Reshaping a nanobody against a STAS domain-containing protein

Let us begin with the target, a STAS domain-containing protein from the Terrabacteria group. The site is mostly helical, with a few loops. It offers greasy residues such as Ile59, Val91, Leu118 and Met121, two arginines, Arg111 and Arg115, and two acids, Glu20 and Asp22.

Target sequence: MNTTVDLSTPGVPVVALDGELDASNYRALIALGQQLYADGARRLVLDMSALSYMASSGIVALHSLALVFGGHEPPDPEAGWQAIHEVSTDVAQGGPVDHLRLVSPGPAVARTLERTGLTGMLPVFESREAALAG

The binder is a nanobody, numbered sequentially along its chain, as is the target.

Starting binder sequence: QVQLQESGGGLVQAGGSLRLSCAASGSSFIILEMGWYRQAPGKLRELVAAITLFMSTKYADSVKGRFTISRDNAKNTVYLQMNSLKAEDTAVYYCNADAKEERDEDEYWGQGTQVTVSS

Predicted starting complex, target first:
């Protein structure tokens, strides 16, 4: 998977995902988000328009990024499944999250987002422009 | 492989309550959605309630306000609290789970537990 970072919008990086998000690369995506947050970003836009597939480790990455941009410690990447089980309550208490915005997931990825309930937690936009307009 | 173990069925009088439990076991999986289906004799299996990993819920119209689904992600266990039971709720209740390993997704079913509501 290739990632590109667009910093044109101050304080709101756009990270474009090209290829497949899986166990070989999900930790690197979390680390990228942590670095962007440490550099001062408080909202992240993920452009998923070129993301052809998202494995279950991608669910861990999206959840971890939501925690990072909410100002929380991400789960230990090696404890990924246990981290999902431990943190779902905190996110549910907060309702929908606005500091992680998703753009244009393809049909397979969108189905995974719906089946997990992430679409009830993370806003999904049809374009980068829409995701950046608020 | 994921295995589903159901408990909590039985005989109850109309107006009573039961709580069903279903625990998923196995290795290296995430449960995307868990829920309950039911089948009465001579009828098709129908959805009762379902809950996603991040707690979005859906219910059959016939059970809304009476049944509550919940999920303990640390235990991979789903619960169905059934209140104000009616004779029409008599059925075999099946636990269902959609599980995903890294790249493989599959659907799993429990063996079923009988719920009988007497008038």

In the starting model, CDR2 lay along target Thr116 to Leu118, while CDR3 ran from Glu20 and Asp22 past Tyr53 to Ser56 and on to the arginines. Every structure and outcome here was computed from modelled interfaces; nothing was measured in a laboratory. Each trial was compared with the template, the best design so far, and you may like to guess each outcome before hearing it.

Trial 1. The changes were phenylalanine 29 to tyrosine, leucine 32 to isoleucine and glutamate 105 to proline. Phe29 only grazed target Trp81, Leu32 packed against Arg115, and Glu105 formed salt bridges with Arg111 and Arg115. The modelled interface was essentially unchanged, so the template stayed. Ile32 covered Arg115 and Thr116, while Pro105 kept only a slight touch on Arg115. Perhaps the binder's other acids near Arg115 softened the loss of charge.

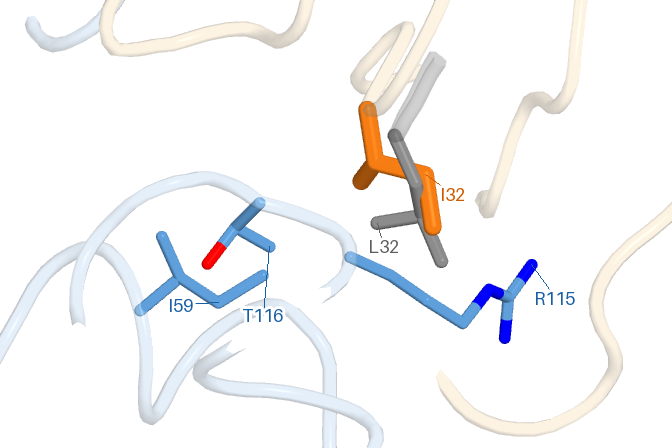
Leucine 32 to isoleucine, with the old side chain in gray, the new one in orange, and target residues Ile59, Arg115 and Thr116 in blue. Dashes in these pictures mark polar contacts in a single prediction; the text goes by what most predictions agree on, which may be fewer bonds.

Trial 2. Isoleucine 30 became aspartate and lysine 100 became proline. Ile30 had packed on target Ile84; Lys100 had hydrogen-bonded to Tyr53 and rested on Ala55 and Ser56. The modelled interface deteriorated sharply, and the template was kept. The model found no reliable placement for the new residues, so there were no contacts to read. One likely reason is that aspartate put a charge where a greasy side chain had met Ile84.

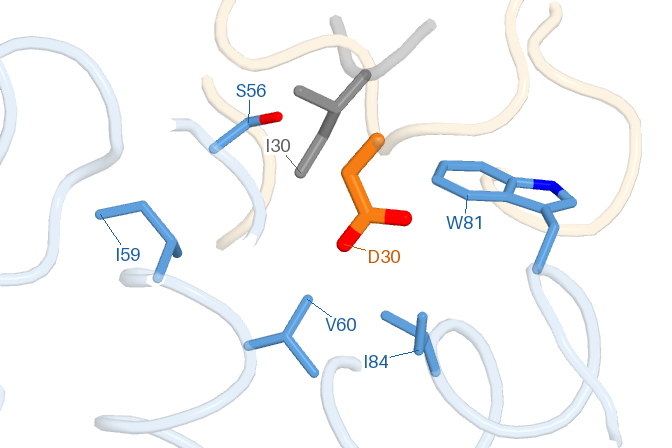
Isoleucine 30 to aspartate, drawn with target residues Ser56, Ile59, Val60, Trp81 and Ile84.

Trial 3. Here came leucine 32 to methionine, threonine 52 to serine and phenylalanine 54 to histidine. Leu32 packed on Arg115. Thr52 touched Arg115 to Gly117 and hydrogen-bonded to the backbone of Thr116. Phe54 packed on Ile59, His63 and Thr116 to Leu118, and its backbone paired with Thr116. The design was predicted to bind worse, and the template held. No trustworthy pose emerged, but histidine's more polar ring probably suited that largely greasy pocket less well.

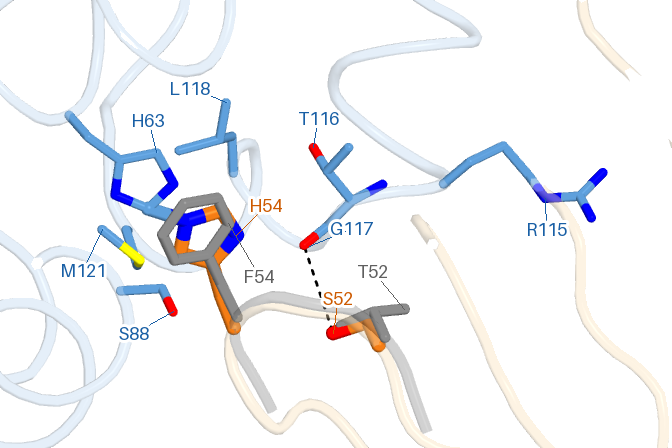
Phenylalanine 54 to histidine and threonine 52 to serine, with target residues His63, Ser88, Arg115, Thr116, Gly117, Leu118 and Met121.

Trial 4. Glutamate 33 went to arginine, lysine 100 to histidine and arginine 103 to proline. Glu33 brushed Arg115, Lys100 held Tyr53, Ala55 and Ser56 as before, and Arg103 made salt bridges with target Glu20 and Asp22 as well as packing on Tyr53. The modelled interface became far worse, so this set was dropped. Its contacts could not be read with confidence. Arg33 may have contributed by placing positive charge near the positive Arg115.

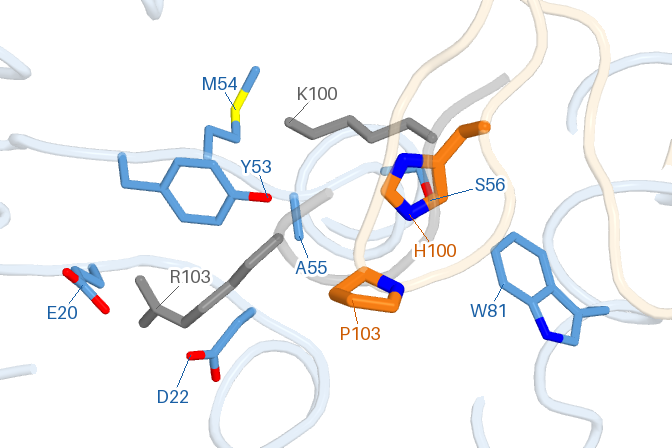
Lysine 100 to histidine and arginine 103 to proline, with target residues Glu20, Asp22, Tyr53, Met54, Ala55, Ser56 and Trp81.

Trial 5. Two changes: glutamate 33 to tyrosine and aspartate 98 to tryptophan. Glu33 still had only its slight touch on Arg115, whereas Asp98 both packed on that arginine and formed a salt bridge with it. The prediction barely moved, and the template stayed. Tyr33 touched Arg115 just as lightly, and Trp98 packed on it without the salt bridge. The large aromatic surface possibly made up for the lost charge.

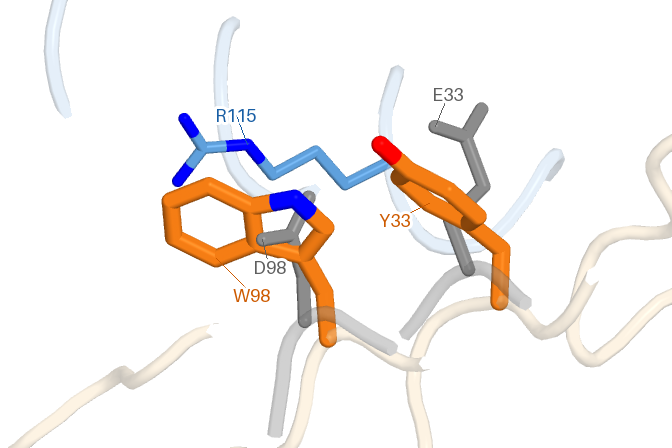
Aspartate 98 to tryptophan and glutamate 33 to tyrosine, drawn with target Arg115.

Trial 6. Leucine 32 changed to methionine, and phenylalanine 54 to tyrosine. Their old contacts were those described in trial 3: Arg115 for Leu32, and the pocket from Ile59 to Leu118 for Phe54. This design was predicted to bind better and became the new template. Met32 now reached Thr116 too. Tyr54 hydrogen-bonded to His63, added packing on Ser88, Val91 and Met121, and kept its backbone pairing. Tyrosine, aromatic yet able to hydrogen-bond, plausibly suited this mixed pocket, though the two changes were not separated.

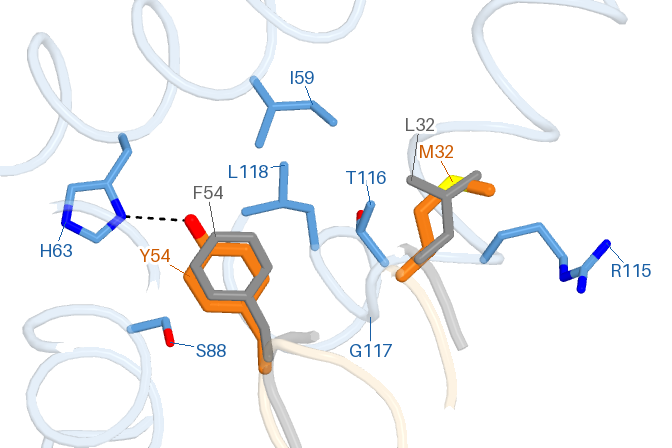
Phenylalanine 54 to tyrosine and leucine 32 to methionine, with target residues Ile59, His63, Ser88, Arg115, Thr116, Gly117 and Leu118.

Trial 7. Leucine 53 became lysine, glutamate 101 isoleucine and glutamate 105 leucine. Leu53 packed on Ser88 and paired its backbone with Thr116; Glu101 hardly met Ser56; Glu105 formed a salt bridge with Arg111. The modelled interface deteriorated badly, leaving the template in place. Nothing dependable could be seen of the new contacts. Lysine's charge may have been a poor exchange for leucine's greasy side chain.

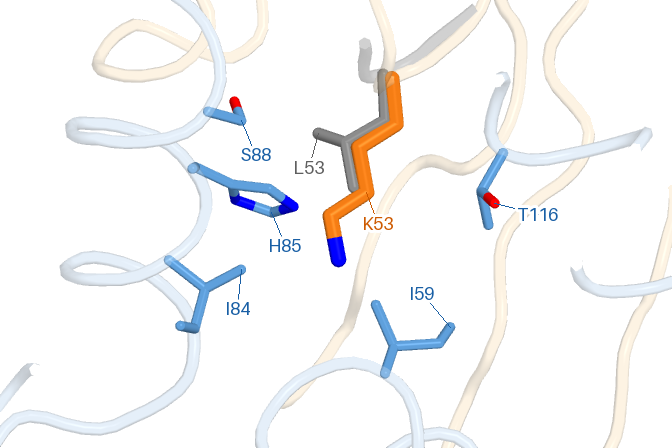
Leucine 53 to lysine, laid onto the earlier design's pose, with target residues Ile59, Ile84, His85, Ser88 and Thr116.

Trial 8. Tyrosine 54 returned to phenylalanine, and lysine 100 became tryptophan. Tyr54 had its hydrogen bond to His63 and its wide packing; Lys100 had its hydrogen bond to Tyr53. The outcome was about level, so the template did not change. Phe54 lost the His63 hydrogen bond but kept most of its packing, while Trp100 spread over Met54, Ala55, Ser56, Ile59 and Thr112. That broader packing could have offset what was lost.

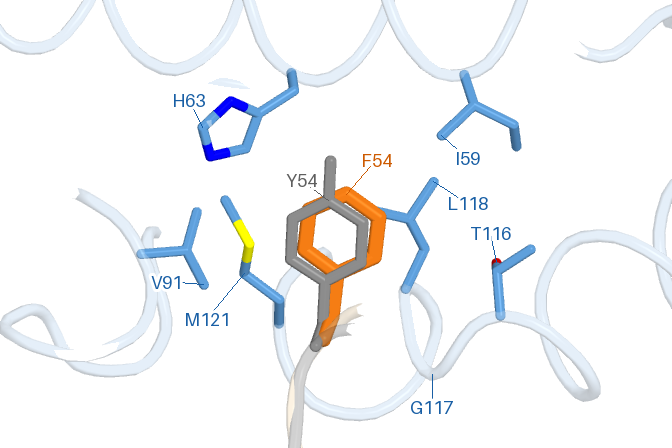
Tyrosine 54 to phenylalanine, with target residues Ile59, His63, Val91, Thr116, Gly117, Leu118 and Met121.

Trial 9. The changes were leucine 53 to phenylalanine and tyrosine 54 to arginine. Leu53 packed on Ser88, Tyr54 filled its pocket, and both paired through their backbones with Thr116. The design was predicted to bind much worse, and the template remained. The model gave no firm position for either newcomer. Arginine, charged and without an aromatic ring, was probably a poor match for Val91, Leu118 and Met121.

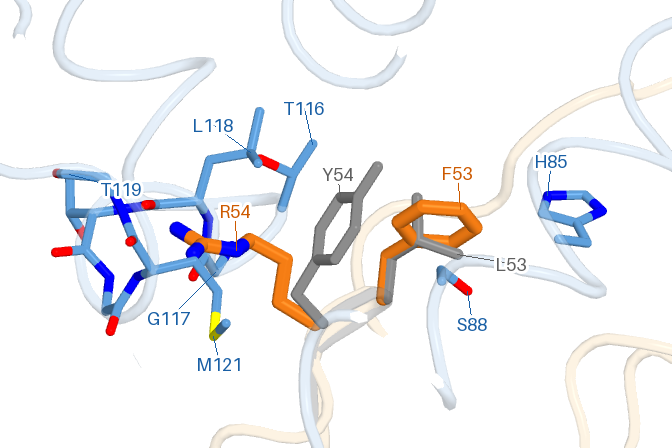
Tyrosine 54 to arginine and leucine 53 to phenylalanine, laid onto the earlier design's pose, with target residues His85, Ser88 and Thr116 to Leu122.

Trial 10. Aspartate 98 and glutamate 102 both became glycine, and arginine 103 became tyrosine. Asp98 formed a salt bridge with Arg115; Glu102 hydrogen-bonded around Ala23, Ser56 and Ser57; Arg103 formed salt bridges with Glu20 and Asp22. The modelled interface improved, giving a new template. Gly98 scarcely met Arg115, but Glu107 now formed a salt bridge with it. Gly102 kept its backbone pairing with Ser56. Tyr103 hydrogen-bonded to Glu20 and Asp22 and packed on Tyr53 and Ala55, a pairing of polarity and aromatic surface that may have helped.

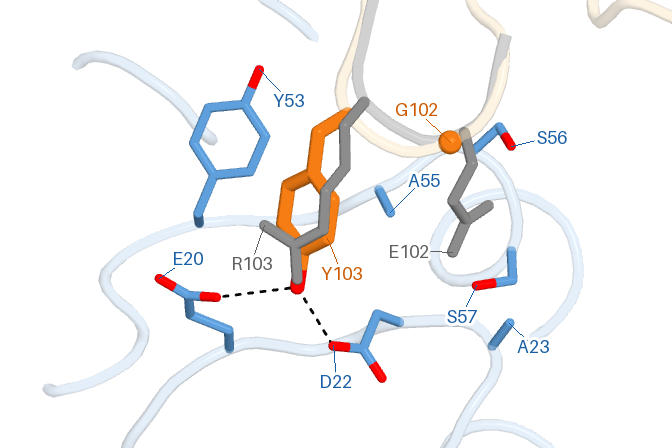
Glutamate 102 to glycine and arginine 103 to tyrosine, with target residues Glu20, Asp22, Ala23, Tyr53, Ala55, Ser56 and Ser57.

Trial 11. Phenylalanine 29 went to tyrosine, lysine 100 to leucine and glycine 102 back to glutamate. Phe29 skimmed Trp81 and His85, Lys100 hydrogen-bonded to Tyr53 and the backbone of Met54, and Gly102 bonded to Ser56 through its backbone. The prediction hardly shifted; the template stood. Leu100 kept only Ser56, whereas Glu102 regained its hydrogen bonds to Ala23, Ser56 and Ser57. Those gains and losses may simply have balanced.

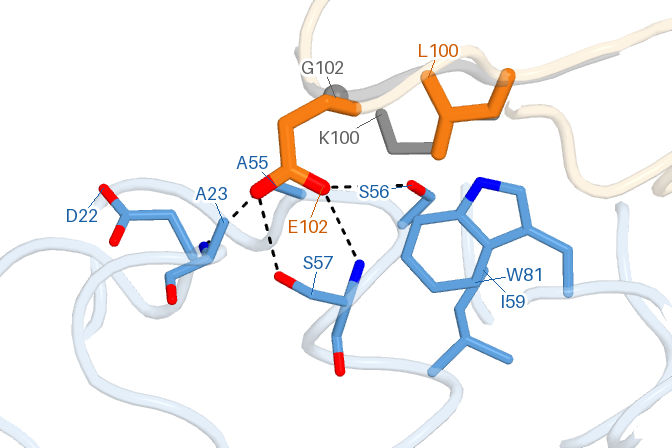
Glycine 102 to glutamate and lysine 100 to leucine, with target residues Asp22, Ala23, Ala55, Ser56, Ser57, Ile59 and Trp81.

Trial 12. Glutamate 33 became methionine, tyrosine 54 phenylalanine and tyrosine 103 glutamine. In this template Glu33 formed a salt bridge with Arg115, Tyr54 sat in its pocket, and Tyr103 joined Glu20, Asp22, Tyr53 and Ala55. A severe deterioration was predicted, and the set was not carried forward. The new contacts were too uncertain to interpret. Glutamine has no aromatic ring to pack on Tyr53, which may be part of the story.

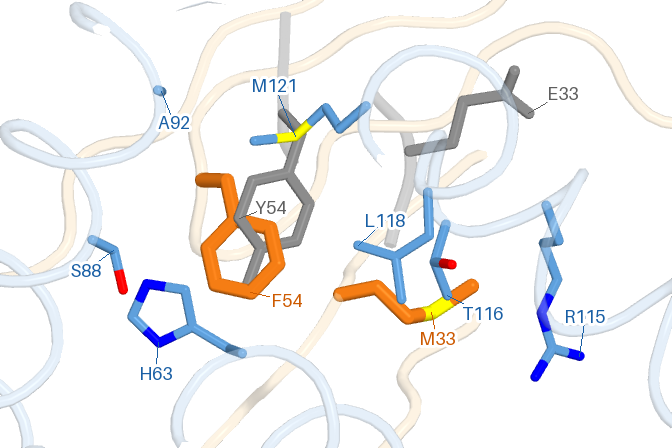
Tyrosine 54 to phenylalanine and glutamate 33 to methionine, with target residues His63, Ser88, Ala92, Arg115, Thr116, Leu118 and Met121.

Trial 13. Threonine 52 changed to tyrosine and glutamate 107 to aspartate. Thr52 packed on Arg115 to Gly117 and hydrogen-bonded to the backbone of Thr116; Glu107 formed its salt bridge with Arg115. The design was predicted to bind worse, so the template stayed. Tyr52 kept the packing but not the hydrogen bond, and Asp107 preserved the salt bridge. Tyrosine's extra bulk may have fitted less comfortably here.

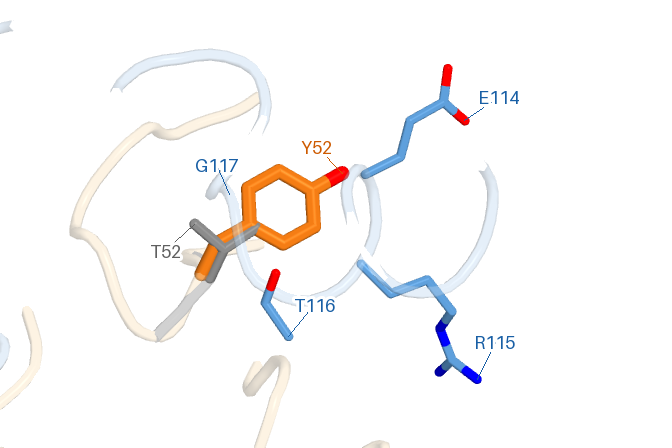
Threonine 52 to tyrosine, with target residues Glu114, Arg115, Thr116 and Gly117.

Trial 14. Phenylalanine 29 to tyrosine came again, this time with glutamate 107 to aspartate. Phe29 made slight contact with Trp81 and His85, and Glu107 held Arg115. The modelled interface improved, and this design became the template. Both new residues kept the contacts of the old ones; the one addition was a backbone hydrogen bond from binder Ser28 to Trp81. So small a difference does not really explain the gain.

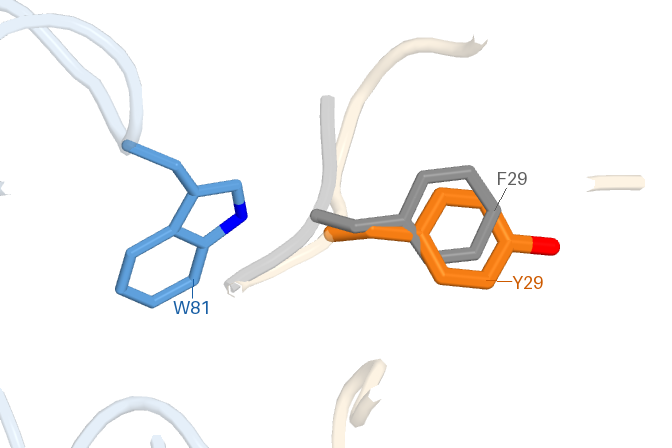
Phenylalanine 29 to tyrosine, drawn with target Trp81.

Trial 15. Methionine 32 became leucine and lysine 100 became methionine. Met32 packed on Arg115 and Thr116, Lys100 on Ala55, Ser56 and Thr112. The modelled interface deteriorated, and the template was retained. Leu32 made the same contacts as before, and Met100 lost only Thr112. The contacts leave this decline largely unexplained.

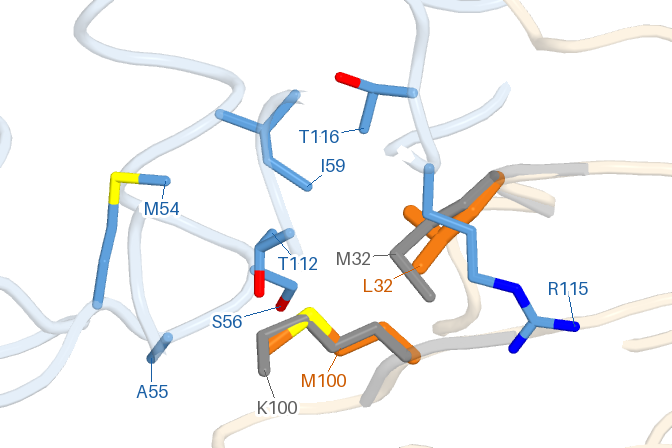
Lysine 100 to methionine and methionine 32 to leucine, with target residues Met54, Ala55, Ser56, Ile59, Thr112, Arg115 and Thr116.

Trial 16. The changes were methionine 32 to glutamine, binder serine 56 to leucine and asparagine 96 to tyrosine. Met32 covered Arg115 and Thr116, Ser56 just reached Gly117, and Asn96 had no lasting contact. A much worse interface was predicted, and the template was unchanged. No pose could be relied on. Glutamine's polar end may have served less well than methionine's greasy chain.

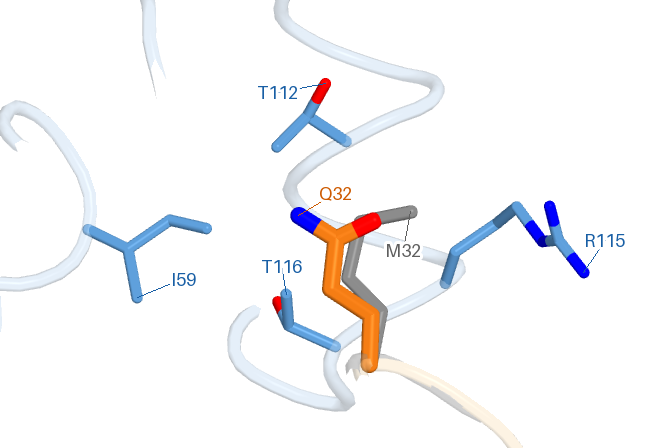
Methionine 32 to glutamine, laid onto the earlier design's pose, with target residues Ile59, Thr112, Arg115 and Thr116.

Trial 17. Tyrosine 29 became lysine, methionine 32 arginine and tyrosine 54 alanine. Tyr29 lightly met Trp81 and His85, Met32 packed on Arg115 and Thr116, and Tyr54 filled its pocket. The predicted binding fell steeply, so the template survived. Again the model was unsure where the new residues went. Alanine is probably too small to replace tyrosine's packing.

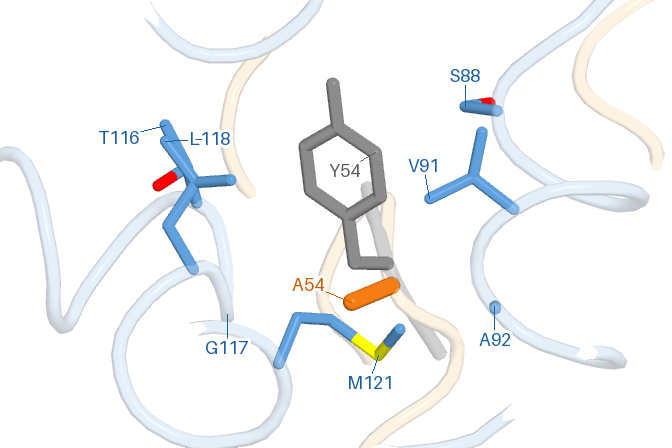
Tyrosine 54 to alanine, laid onto the earlier design's pose, with target residues Ser88, Val91, Ala92, Thr116, Gly117, Leu118 and Met121.

Trial 18. Leucine 53 went to tyrosine, glycine 102 to leucine and aspartate 107 to alanine. Leu53 packed on His85 and Ser88, Gly102 bonded to Ser56 through its backbone, and Asp107 formed a salt bridge with Arg115. The modelled interface was far worse, and the template stayed as it was. The new contacts could not be resolved. Alanine, being uncharged, could not have replaced the salt bridge, a likely part of the loss.

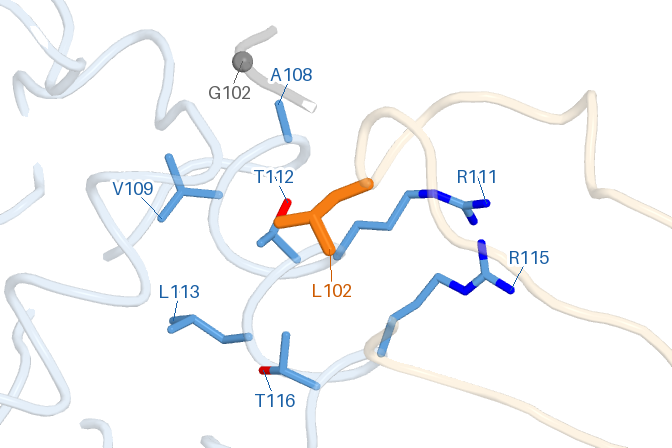
Glycine 102 to leucine, laid onto the earlier design's pose, with target residues Ala108, Val109, Arg111 to Leu113, Arg115 and Thr116.

The best design overall was therefore the one from trial 14. It carried Tyr29, Met32, Tyr54, Gly98, Gly102, Tyr103 and Asp107, and was predicted to bind far better than the start, with moderate confidence in its modelled interface.

Final binder sequence: QVQLQESGGGLVQAGGSLRLSCAASGSSYIIMEMGWYRQAPGKLRELVAAITLYMSTKYADSVKGRFTISRDNAKNTVYLQMNSLKAEDTAVYYCNAGAKEGYDEDDYWGQGTQVTVSS

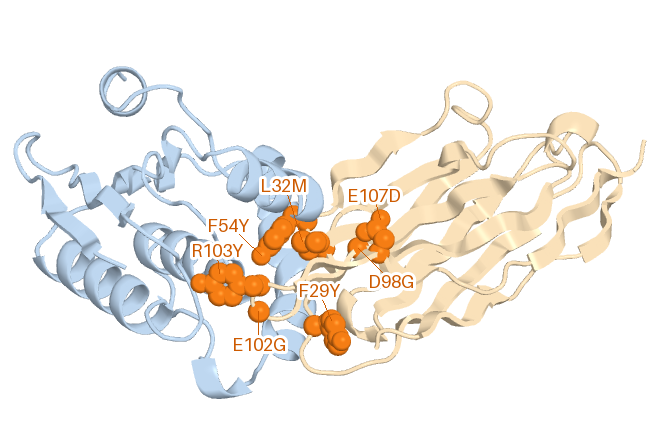
The whole final complex, with the target in pale blue, the binder in pale orange, and the side chains that differ from the start as orange spheres.

What, then, does this target want from a binder? At position 54, the predictions favor an aromatic ring, tyrosine or phenylalanine, in the pocket around His63, Val91, Leu118 and Met121; histidine, arginine and alanine all appeared in losing sets. Beside it, they favor leucine at 53 and threonine at 52, since every replacement tried there came in a set that lost. Greasy residues suit positions 30 and 32, where charged or strongly polar ones are best avoided.

In CDR3, tyrosine at 103 looks well matched to Glu20, Asp22 and Tyr53. Position 102 seems to need its backbone bond to Ser56 more than any side chain, as glycine and glutamate fared alike. Lysine at 100 is a sound choice, though tryptophan and leucine came through in level trials.

Facing Arg111 and Arg115, the predictions favor acids at 33, 105 and 107, and advise against positive charge at 33. No single acid was proved essential, because some sets that lost one held level. Most changes came in groups, so these remain leanings, to be tested one residue at a time.